# Mutational analysis of an antibody Fv against an HMA domain-containing protein

The target is an HMA domain-containing protein from Acetobacteraceae.

Target sequence: MRFKIPNMACGGCAKGVTATVREVDPNAVVQVDLEQREVAVETKAADADTLDRALRDAGWKSERLAA

Starting heavy and light variable domains, each numbered sequentially: VH: QVQLVQSGAEVKKPGASVKVSCKASGYTSTYANVHWVRQAPGQGLEWMGYIYIRIGDTNYHQNFKDRVTMTRDTSISTAYMELSRLRSDDTAVYYCAREGLFSGGGEYFYPWGQGTTVTVSS VL: DIVMSQSPSSLSASVGDRVTITCKSSQSLYSRTYNENLLAWYQQKPGKSPKLLIYWASYRQSGVPDRFSGSGSGTDFTLTISSLQPEDFATYYCQQDDDSSTFGQGTKLEIK

Co-folded model of the target and the binder:
């Protein structure tokens, strides 16, 4: 699943997004594209709605992207 | 701006413990890591570990994992590092550094505290 | 642990010189999570806490002068100061930064 995150503007922000995802699933595979402000997540423990809520609750302006 | 103010200098005997505090002032978020780094006199920087402030998870360097405890109290924006079973080669300046993970954070180990000198001697 | 080796351990230079400092890691610092090399450079003056210059091998920290640049990938990294200024005499450290961290031993830059 993939998310656009317009307010992920820097390296610390990228690490913060990664940390937010791993609070939900510590074993999630996370790939960040800081230039495009996108994140791809592979997880067996969480669905996209759960990740989207976690990202938004942390203050990330996440938008789900089509697969 | 976030500033980190550390507790004052400590003089300890071998076998004792020391607990250093690191208080954040200004705008702070719990989406941050606080790292601890020490520097013995005339020596380089030695990373000890970090605590993730939001949930309290820690990651310790192998050399310290048996003697170090990192904690935090989010209600007063303060992180702590406790080192036990002190020996003379633990004499160093101990620094905290905040790695911001959201809103205005984005730089590694910025800001740093002023350092806390810990002297371990007989 | 990843071993970080800096070269040289010390050097003397004059104001206006171009200075390079190298850092070699025992393992690749490339992160598939970030598609970046997780290498930082710090400056430290006597009696002061360290100051971040460069993160992710080549990203200059806000407020750091343009004369500082970082390059390299994998295991070999370089900090360059293009025209040395009086305030640049300090000790420089590289740092590997993944879930754990390791500093290089430092490079002391002295005035000639």
């Amino acid at each position: 699943m993939r998310f656009k995150i317009p307010n992920m503007a820097c390296g610390g922000c990228a690490k913060g997004v990664t940390a937010t995802v791993r609070e939900v699933d510590p074993n999630a595979v996370v790939q960040v594209d800081l230039e495009q402000r996108e994140v791809a997540v592979e997880t067996k423990a969480a669905d996209a709605d759960t990740l989207d809520r976690a990202l938004r609750d942390a203050g990330w302006k996440s938008e789900r992207l089509a697969a | 701006q976030v500033q980190l103010v550390q507790s004052g200098a400590e003089v300890k005997k071998p076998g004792a413990s020391v607990k250093v505090s690191c208080k954040a002032s200004g705008y702070t978020s719990t989406y941050a890591n606080v790292h601890w780094v020490r520097q013995a006199p005339g020596q380089g920087l030695e990373w000890m570990g970090y605590i993730y402030i939001r949930i309290g998870d820690t990651n310790y360097h192998q050399n310290f994992k048996d003697r170090v405890t990192m904690t935090r109290d989010t209600s007063i924006s303060t992180a702590y590092m406790e080192l036990s079973r002190l020996r003379s080669d633990d004499t160093a300046v101990y620094y905290c550094a905040r790695e911001g993970l959201f809103s205005g954070g984005g730089e590694y180990f910025y800001p740093w505290g002023q350092g806390t000198t810990v002297t371990v001697s007989s | 642990d990843i071993v970080m080796s800096q070269s040289p351990s010390s050097l003397s230079a004059s104001v206006g010189d171009r200075v390079t400092i190298t850092c070699k890691s025992s393992q690749s610092l490339y992160s598939r999570t970030y598609n970046e090399n997780l290498l930082a450079w710090y400056q430290q003056k006597p009696g002061k806490s360290p100051k971040l210059l460069i993160y992710w091998a080549s990203y200059r920290q806000s407020g750091v002068p343009d004369r500082f640049s970082g390059s390299g990938s994998g295991t070999d990294f370089t900090l360059t100061i293009s025209s040395l200024q009086p305030e640049d005499f300090a000790t420089y450290y590289c740092q590997q930064d993944d879930d754990s961290s390791t500093f290089g031993q430092g490079t002391k830059l002295e005035i000639k």

Every structure and binding outcome described here is computed rather than measured.

## 1. Heavy Y52R + light T33I

Heavy Tyr52 in CDR-H2 contacts target Ala19 and hydrogen-bonds to Glu23, while light Thr33 in CDR-L1 bonds to the target backbone at Val30 and Val32. Y52R + T33I is predicted to weaken binding greatly. No reliable pose emerges, and the starting design remains the baseline. Lost hydrogen bonds may be responsible, but the two mutations cannot be separated.

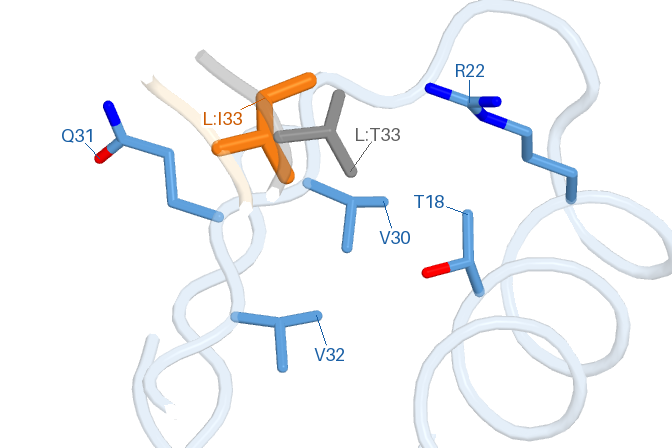
Light T33I overlaid on the earlier pose, with the old side chain gray, the new one orange, and target Thr18, Arg22, Val30, Gln31 and Val32 blue. These views use one predicted model apiece and draw its polar contacts as dashes; the text follows the consensus of the predictions, so the two can differ.

## 2. Light W56N

Light Trp56 in CDR-L2 lies against target Gly11. Following W56N, the modelled complex shows severely impaired binding and no dependable pose. Glycine leaves the helix backbone accessible to a flat ring, and asparagine is probably too small and polar to cover it.

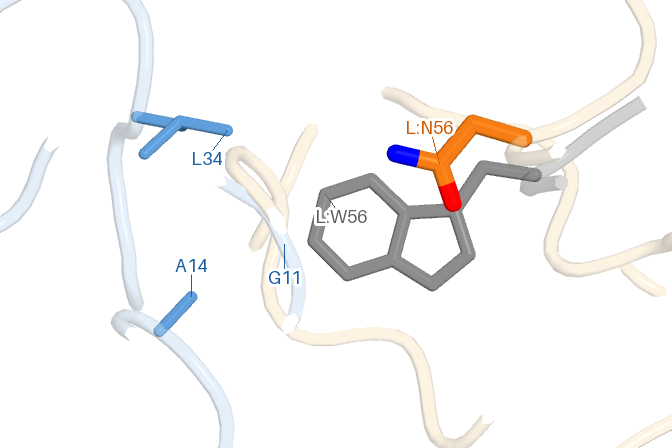
Light W56N overlaid on the earlier pose, with target Gly11, Ala14 and Leu34.

## 3. Heavy L101F + F102I

In CDR-H3, heavy Leu101 contacts target Lys15, and heavy Phe102 rests on target Gly59 and Trp60. The binder bearing L101F + F102I is expected to stick far worse than the baseline. Heavy Phe101 reaches target Lys15 and Gly16, but heavy Ile102 only grazes target Ala58 and Trp60. Light Tyr34 also loses its hydrogen bond to target Thr18. Both positions stay hydrophobic, which suggests a problem of shape at one or both.

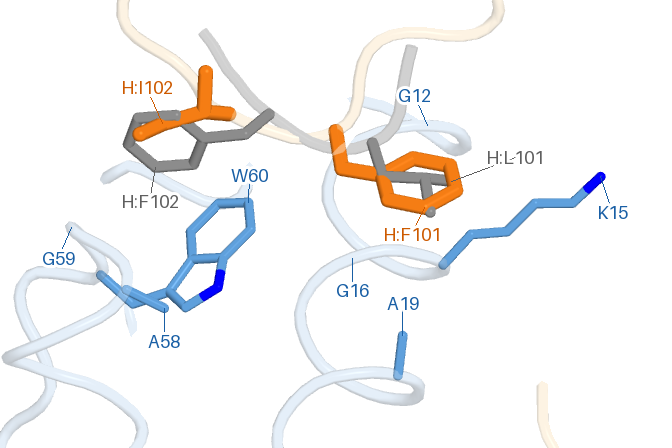
Heavy L101F + F102I, with target residues including Lys15, Gly16, Ala58, Gly59 and Trp60.

## 4. Heavy Y31K + G105Y

Heavy Tyr31 in CDR-H1 leans on target Ala58, and heavy Gly105 in CDR-H3 brushes target Cys10. Once Y31K + G105Y is made, the predicted grip is much looser than the baseline's. The pose is uncertain. Lost aromatic packing or crowding of the glycine-rich loop could each contribute.

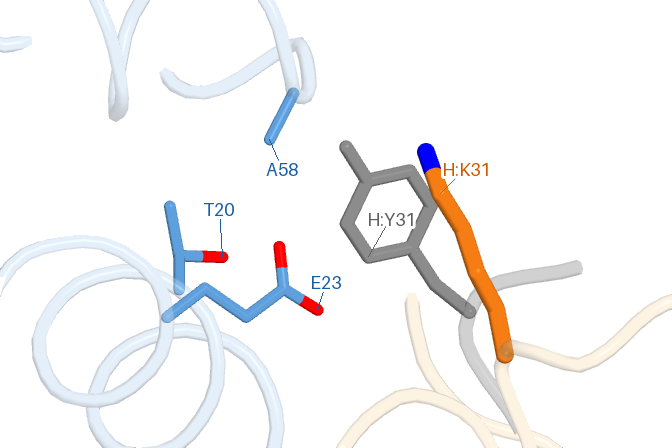
Heavy Y31K, with target Thr20, Glu23 and Ala58.

## 5. Light T33V + W56I

Light Thr33 meets the target strand at Val30 and Val32, and light Trp56 covers target Gly11. The T33V + W56I variant is predicted to bind far less avidly than the baseline. No trustworthy pose results. Valine removes a hydroxyl and isoleucine a ring; given variant 2, losing the ring may be enough to explain the decline.

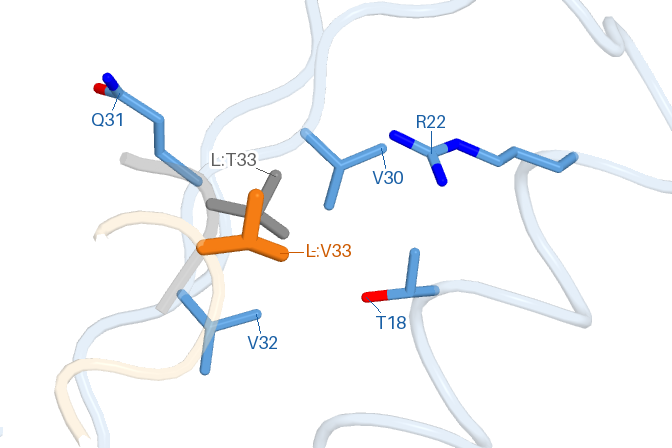
Light T33V, with target Thr18, Arg22, Val30, Gln31 and Val32.

## 6. Heavy G100E

Heavy Gly100 in CDR-H3 makes marginal contact with target Gly12. In the model, the G100E variant engages the target much less strongly than the baseline. Without a credible pose, contacts offer no explanation. The added bulk or charge may be poorly accommodated in this sequence context.

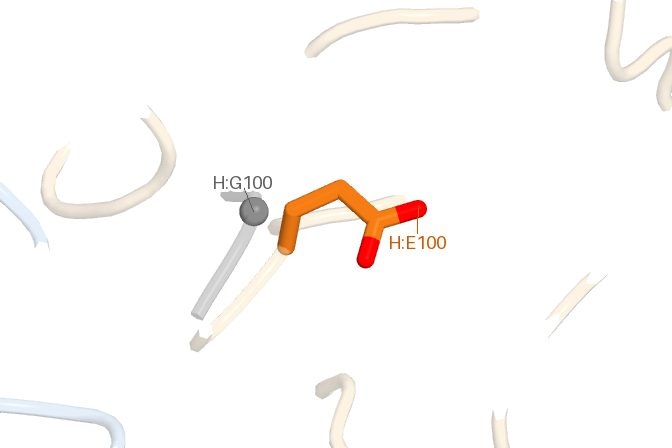
Heavy G100E, with no target residue close enough to draw.

## 7. Heavy L101V

Heavy Leu101 lies along target Lys15. L101V sharply weakens predicted binding. The binder cannot be placed reliably, but the shorter, β-branched valine plausibly fits the target helix less well than leucine.

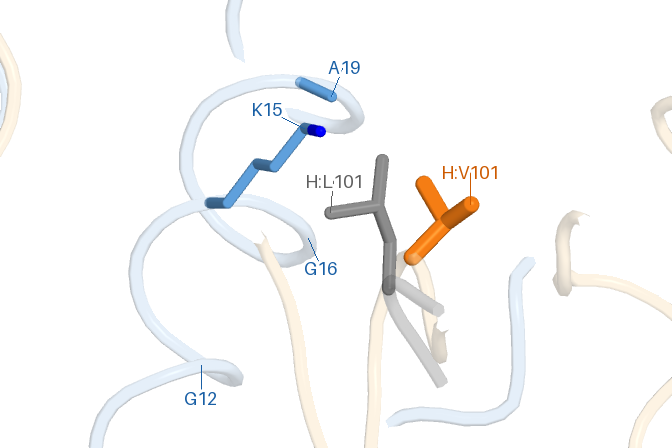
Heavy L101V, with target Gly12, Lys15, Gly16 and Ala19.

## 8. Heavy G106S

Heavy Gly106 in CDR-H3 skims target Cys10. Following G106S, the complex shows essentially unchanged computed binding. The serine settles against target Gly12 and Cys13, so there seems to be room for a small side chain, though little benefit. The mutation is not kept.

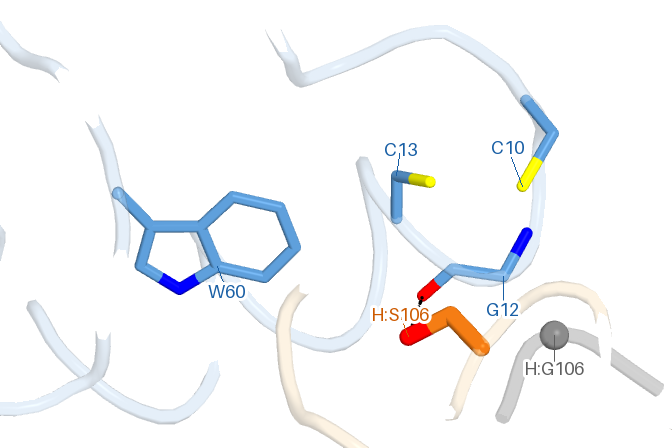
Heavy G106S, with the old binder overlaid on the new pose beside target Cys10, Gly12, Cys13 and Trp60.

## 9. Light E36A

Light Glu36 in CDR-L1 has no persistent target contact. The binder bearing E36A is predicted to stick better than the baseline, and replaces it.

Alanine makes no steady contact either, but the pose shifts. Heavy Tyr108 gains packing against target Cys10 and Gly12, and heavy Leu101 trades target Lys15 for Trp60. Packing is lost between heavy Tyr52 and target Glu23, and between heavy Phe102 and target Gly59. The benefit appears indirect, perhaps because removing a carboxylate lets the loops settle differently.

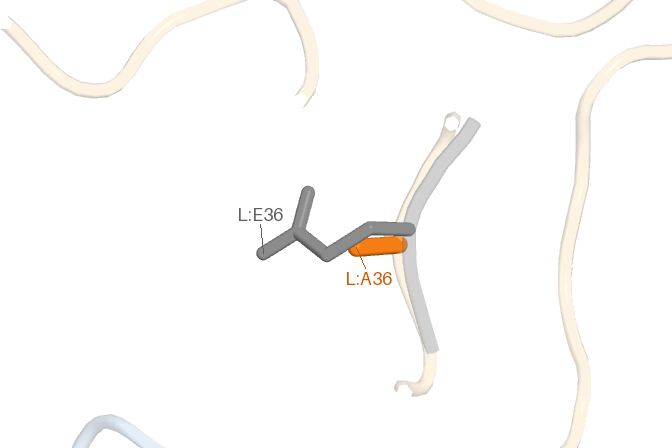
Light E36A, with no target residue close enough to draw.

## 10. Light Y34W

Light Tyr34 in CDR-L1 nestles among target Ala14, Lys15, Thr18 and Val32, hydrogen-bonding to Thr18. Once Y34W is made, the binder is expected to grip far more loosely than the new baseline. No convincing pose is found. Tryptophan lacks the hydroxyl and may be too wide for this niche between helix and strand.

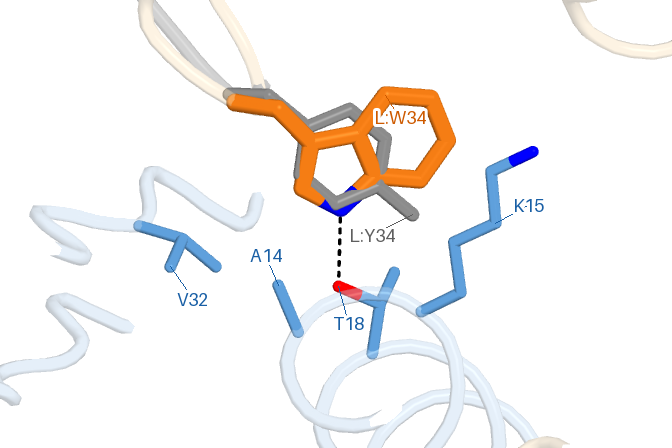
Light Y34W, with target Ala14, Lys15, Thr18 and Val32.

## 11. Heavy G105D + light Q61V

Neither heavy Gly105 nor light Gln61, in CDR-L2, contacts the target consistently in this baseline. The G105D + Q61V variant is predicted to bind more avidly, and both mutations are carried forward. The new residues likewise lack stable contacts, while heavy Phe102 gains target Cys13 and heavy Leu101 leaves target Trp60. Altered loop conformation is a possible cause, but the contacts do not explain the gain or assign it to either mutation.

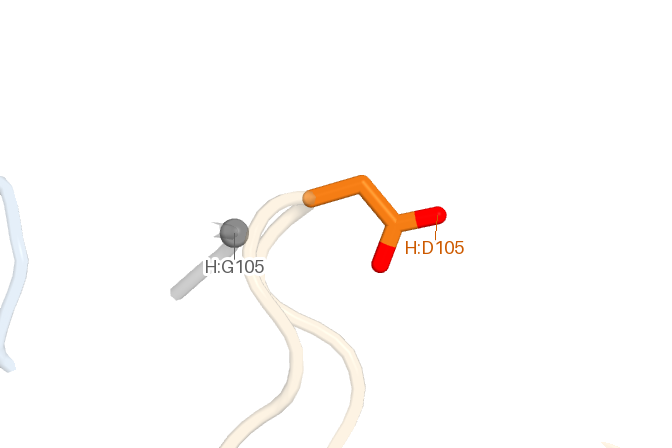
Heavy G105D, with the old binder overlaid on the new pose and no target residue close enough to draw.

## 12. Light Y34W

In the updated baseline, light Tyr34 still contacts target Ala14, Lys15 and Val32 and bonds to Thr18. The modelled Y34W variant engages the target far less strongly. The pose is again unresolved, and the same result in two backgrounds suggests a local need for tyrosine's size or hydroxyl.

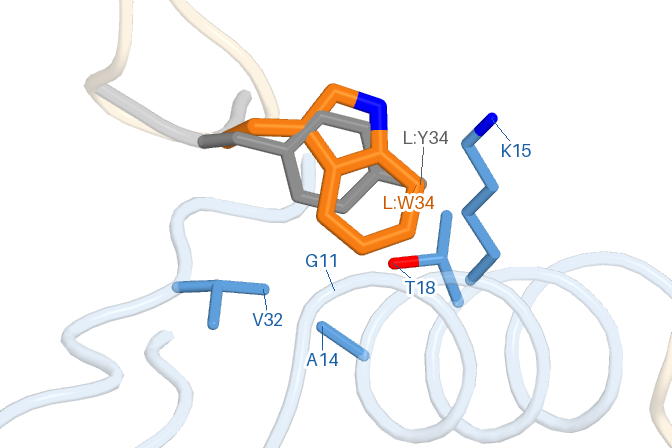
Light Y34W, with target Gly11, Ala14, Lys15, Thr18 and Val32.

## 13. Heavy G100E

Heavy Gly100 now lightly touches target Gly12 and Cys13. G100E strengthens predicted binding and joins the baseline.

The glutamate itself only grazes target Gly12. However, heavy Glu99 gains packing against target Lys15, and heavy Leu101 against target Lys15 and Gly16. Heavy Tyr31 loses target Thr20, and heavy Phe102 loses target Asn7 and Cys13. The mutation may therefore work by seating its neighbours on the helix. Since it is strongly unfavourable in variant 6, its benefit evidently depends on one or more of the mutations adopted since.

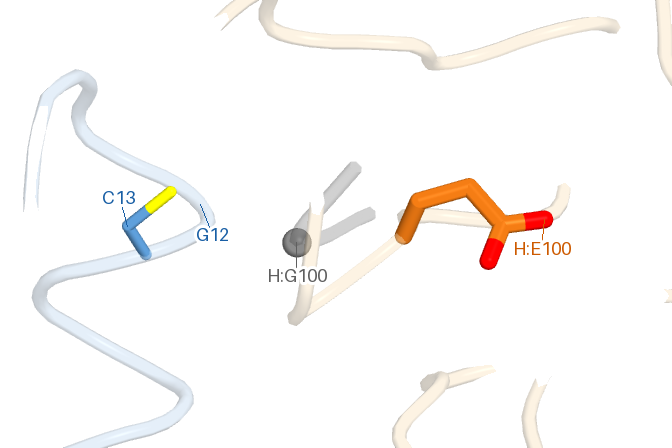
Heavy G100E, with target Gly12 and Cys13.

## 14. Heavy L101Y

Heavy Leu101 now spans target Gly12, Lys15 and Gly16. Following L101Y, the computed complex shows impaired binding. Tyrosine retains target Lys15 and Gly16 and adds a backbone-to-backbone hydrogen bond with target Cys13. Yet heavy Tyr52, Ile55 and Glu99 lose packing against target Ala19, Glu23 and Lys15, respectively. The larger ring probably fits at the expense of the surrounding interface.

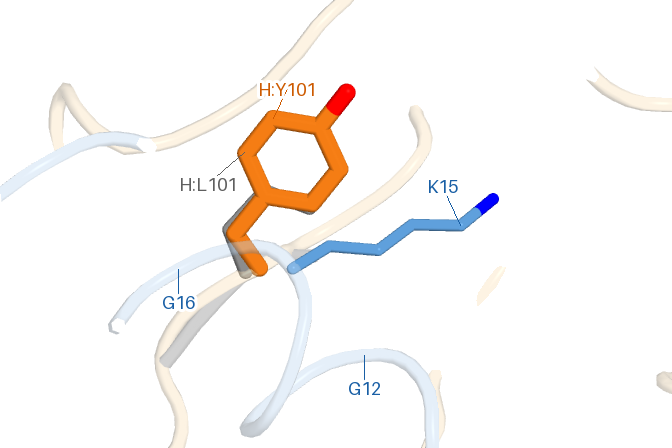
Heavy L101Y, with target Gly12, Lys15 and Gly16.

## 15. Heavy L101V

The baseline retains heavy Leu101 against target Gly12, Lys15 and Gly16. The binder bearing L101V is expected to stick worse. Valine keeps target Lys15 and Gly16 but misses Gly12, and heavy Tyr52 loses packing against target Glu23. As in variant 7, leucine's reach seems to matter.

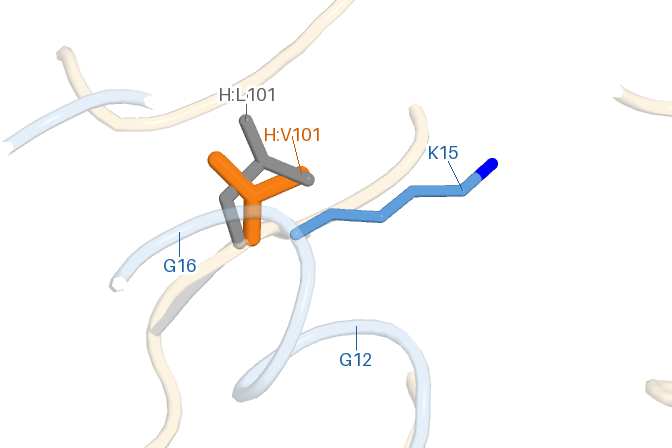
Heavy L101V, with target Gly12, Lys15 and Gly16.

## 16. Heavy F102R

Heavy Phe102 sits against target Gly59 and Trp60. Once F102R is made, the predicted grip is about as tight as the baseline's. Arginine keeps target Trp60 and hydrogen-bonds to the backbone of target Ala58, while heavy Leu101 loses target Gly16. The new bond may offset the lost packing. Phenylalanine is retained.

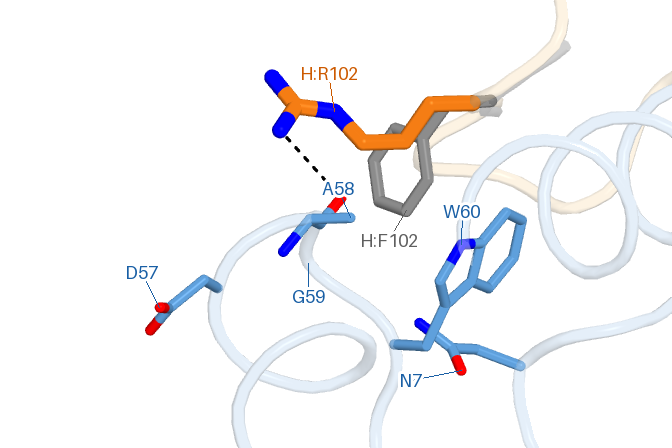
Heavy F102R, with target Asn7, Asp57, Ala58, Gly59 and Trp60.

## 17. Light Y59L

Light Tyr59 in CDR-L2 contacts target Leu34 and hydrogen-bonds to Glu35. The Y59L variant is expected to bind about as well as the baseline, which stays in place. Leucine makes no lasting target contact, and heavy Leu101 loses target Gly16. The tyrosine's interactions apparently add little, perhaps because water competes for its hydrogen bond.

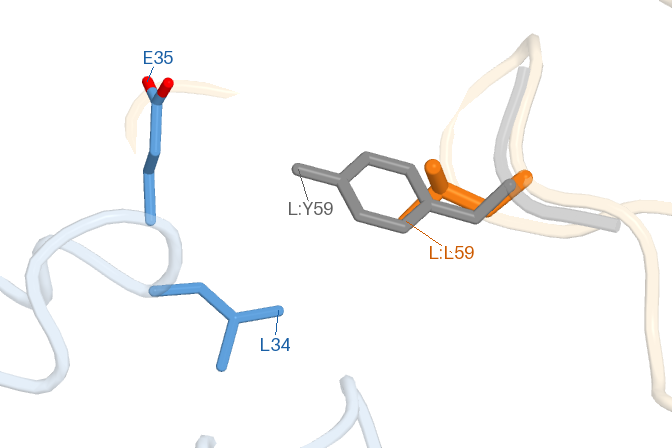
Light Y59L, with target Leu34 and Glu35.

## 18. Heavy Y52K + E99Q

Heavy Tyr52 contacts target Ala19 and bonds to Glu23, while heavy Glu99 in CDR-H3 forms a salt bridge with target Lys15. In the prediction, the Y52K + E99Q variant engages the target less strongly than the baseline. Heavy Lys52 finds no stable partner. Heavy Gln99 still touches and hydrogen-bonds to target Lys15 but cannot pair with its charge, and light Asp97 also loses its salt bridge to that lysine. Either mutation could account for the decline.

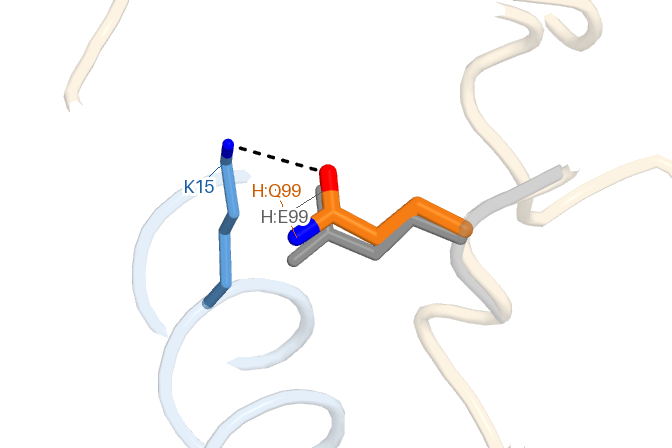
Heavy E99Q, with target Lys15.

## Final design and interface preferences

The best design is variant 13, which carries heavy G100E + G105D and light E36A + Q61V. It has a confidently modelled interface and is predicted to bind far better than the starting design.

Final sequence: VH: QVQLVQSGAEVKKPGASVKVSCKASGYTSTYANVHWVRQAPGQGLEWMGYIYIRIGDTNYHQNFKDRVTMTRDTSISTAYMELSRLRSDDTAVYYCAREELFSGDGEYFYPWGQGTTVTVSS VL: DIVMSQSPSSLSASVGDRVTITCKSSQSLYSRTYNANLLAWYQQKPGKSPKLLIYWASYRVSGVPDRFSGSGSGTDFTLTISSLQPEDFATYYCQQDDDSSTFGQGTKLEIK

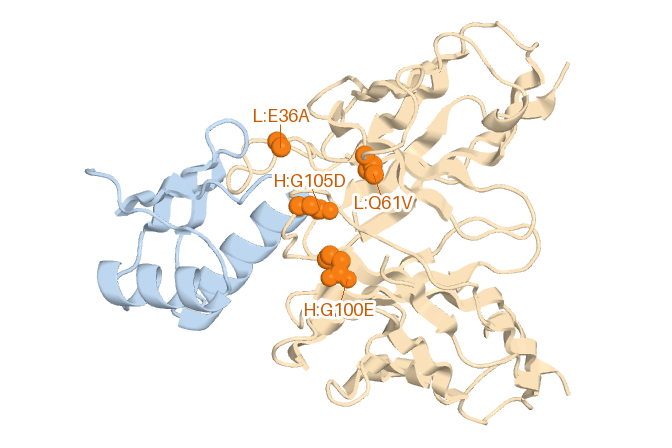
The final complex, with the target pale blue, the binder pale orange and side chains that differ from the start as orange spheres.

The predictions favour a binder that surrounds the target helix running from Gly11 to Glu23 and complements its charges. Acidic heavy Glu99 and light Asp97 pair with target Lys15, while basic heavy Arg54 meets target Glu23 alongside heavy Tyr52 and Ile55. Light Thr33 joins the neighbouring target strand through a backbone hydrogen bond, and heavy Tyr108 covers target Cys10 and Gly12. None of these positions is tested alone.

The clearest preferences concern shape: tyrosine at light 34 beside target Thr18, tryptophan at light 56 over target Gly11, and leucine at heavy 101 along target Lys15. The models argue against enlarging the first, shrinking the second, or making the third shorter or aromatic. They are more permissive at heavy 102, which accepts arginine, and at light 59, which accepts leucine.

The predicted gains come from residues with little or no direct contact and can depend on the background. The predictions thus favour keeping the close-fitting side chains and charge pairs while varying the loop residues around them.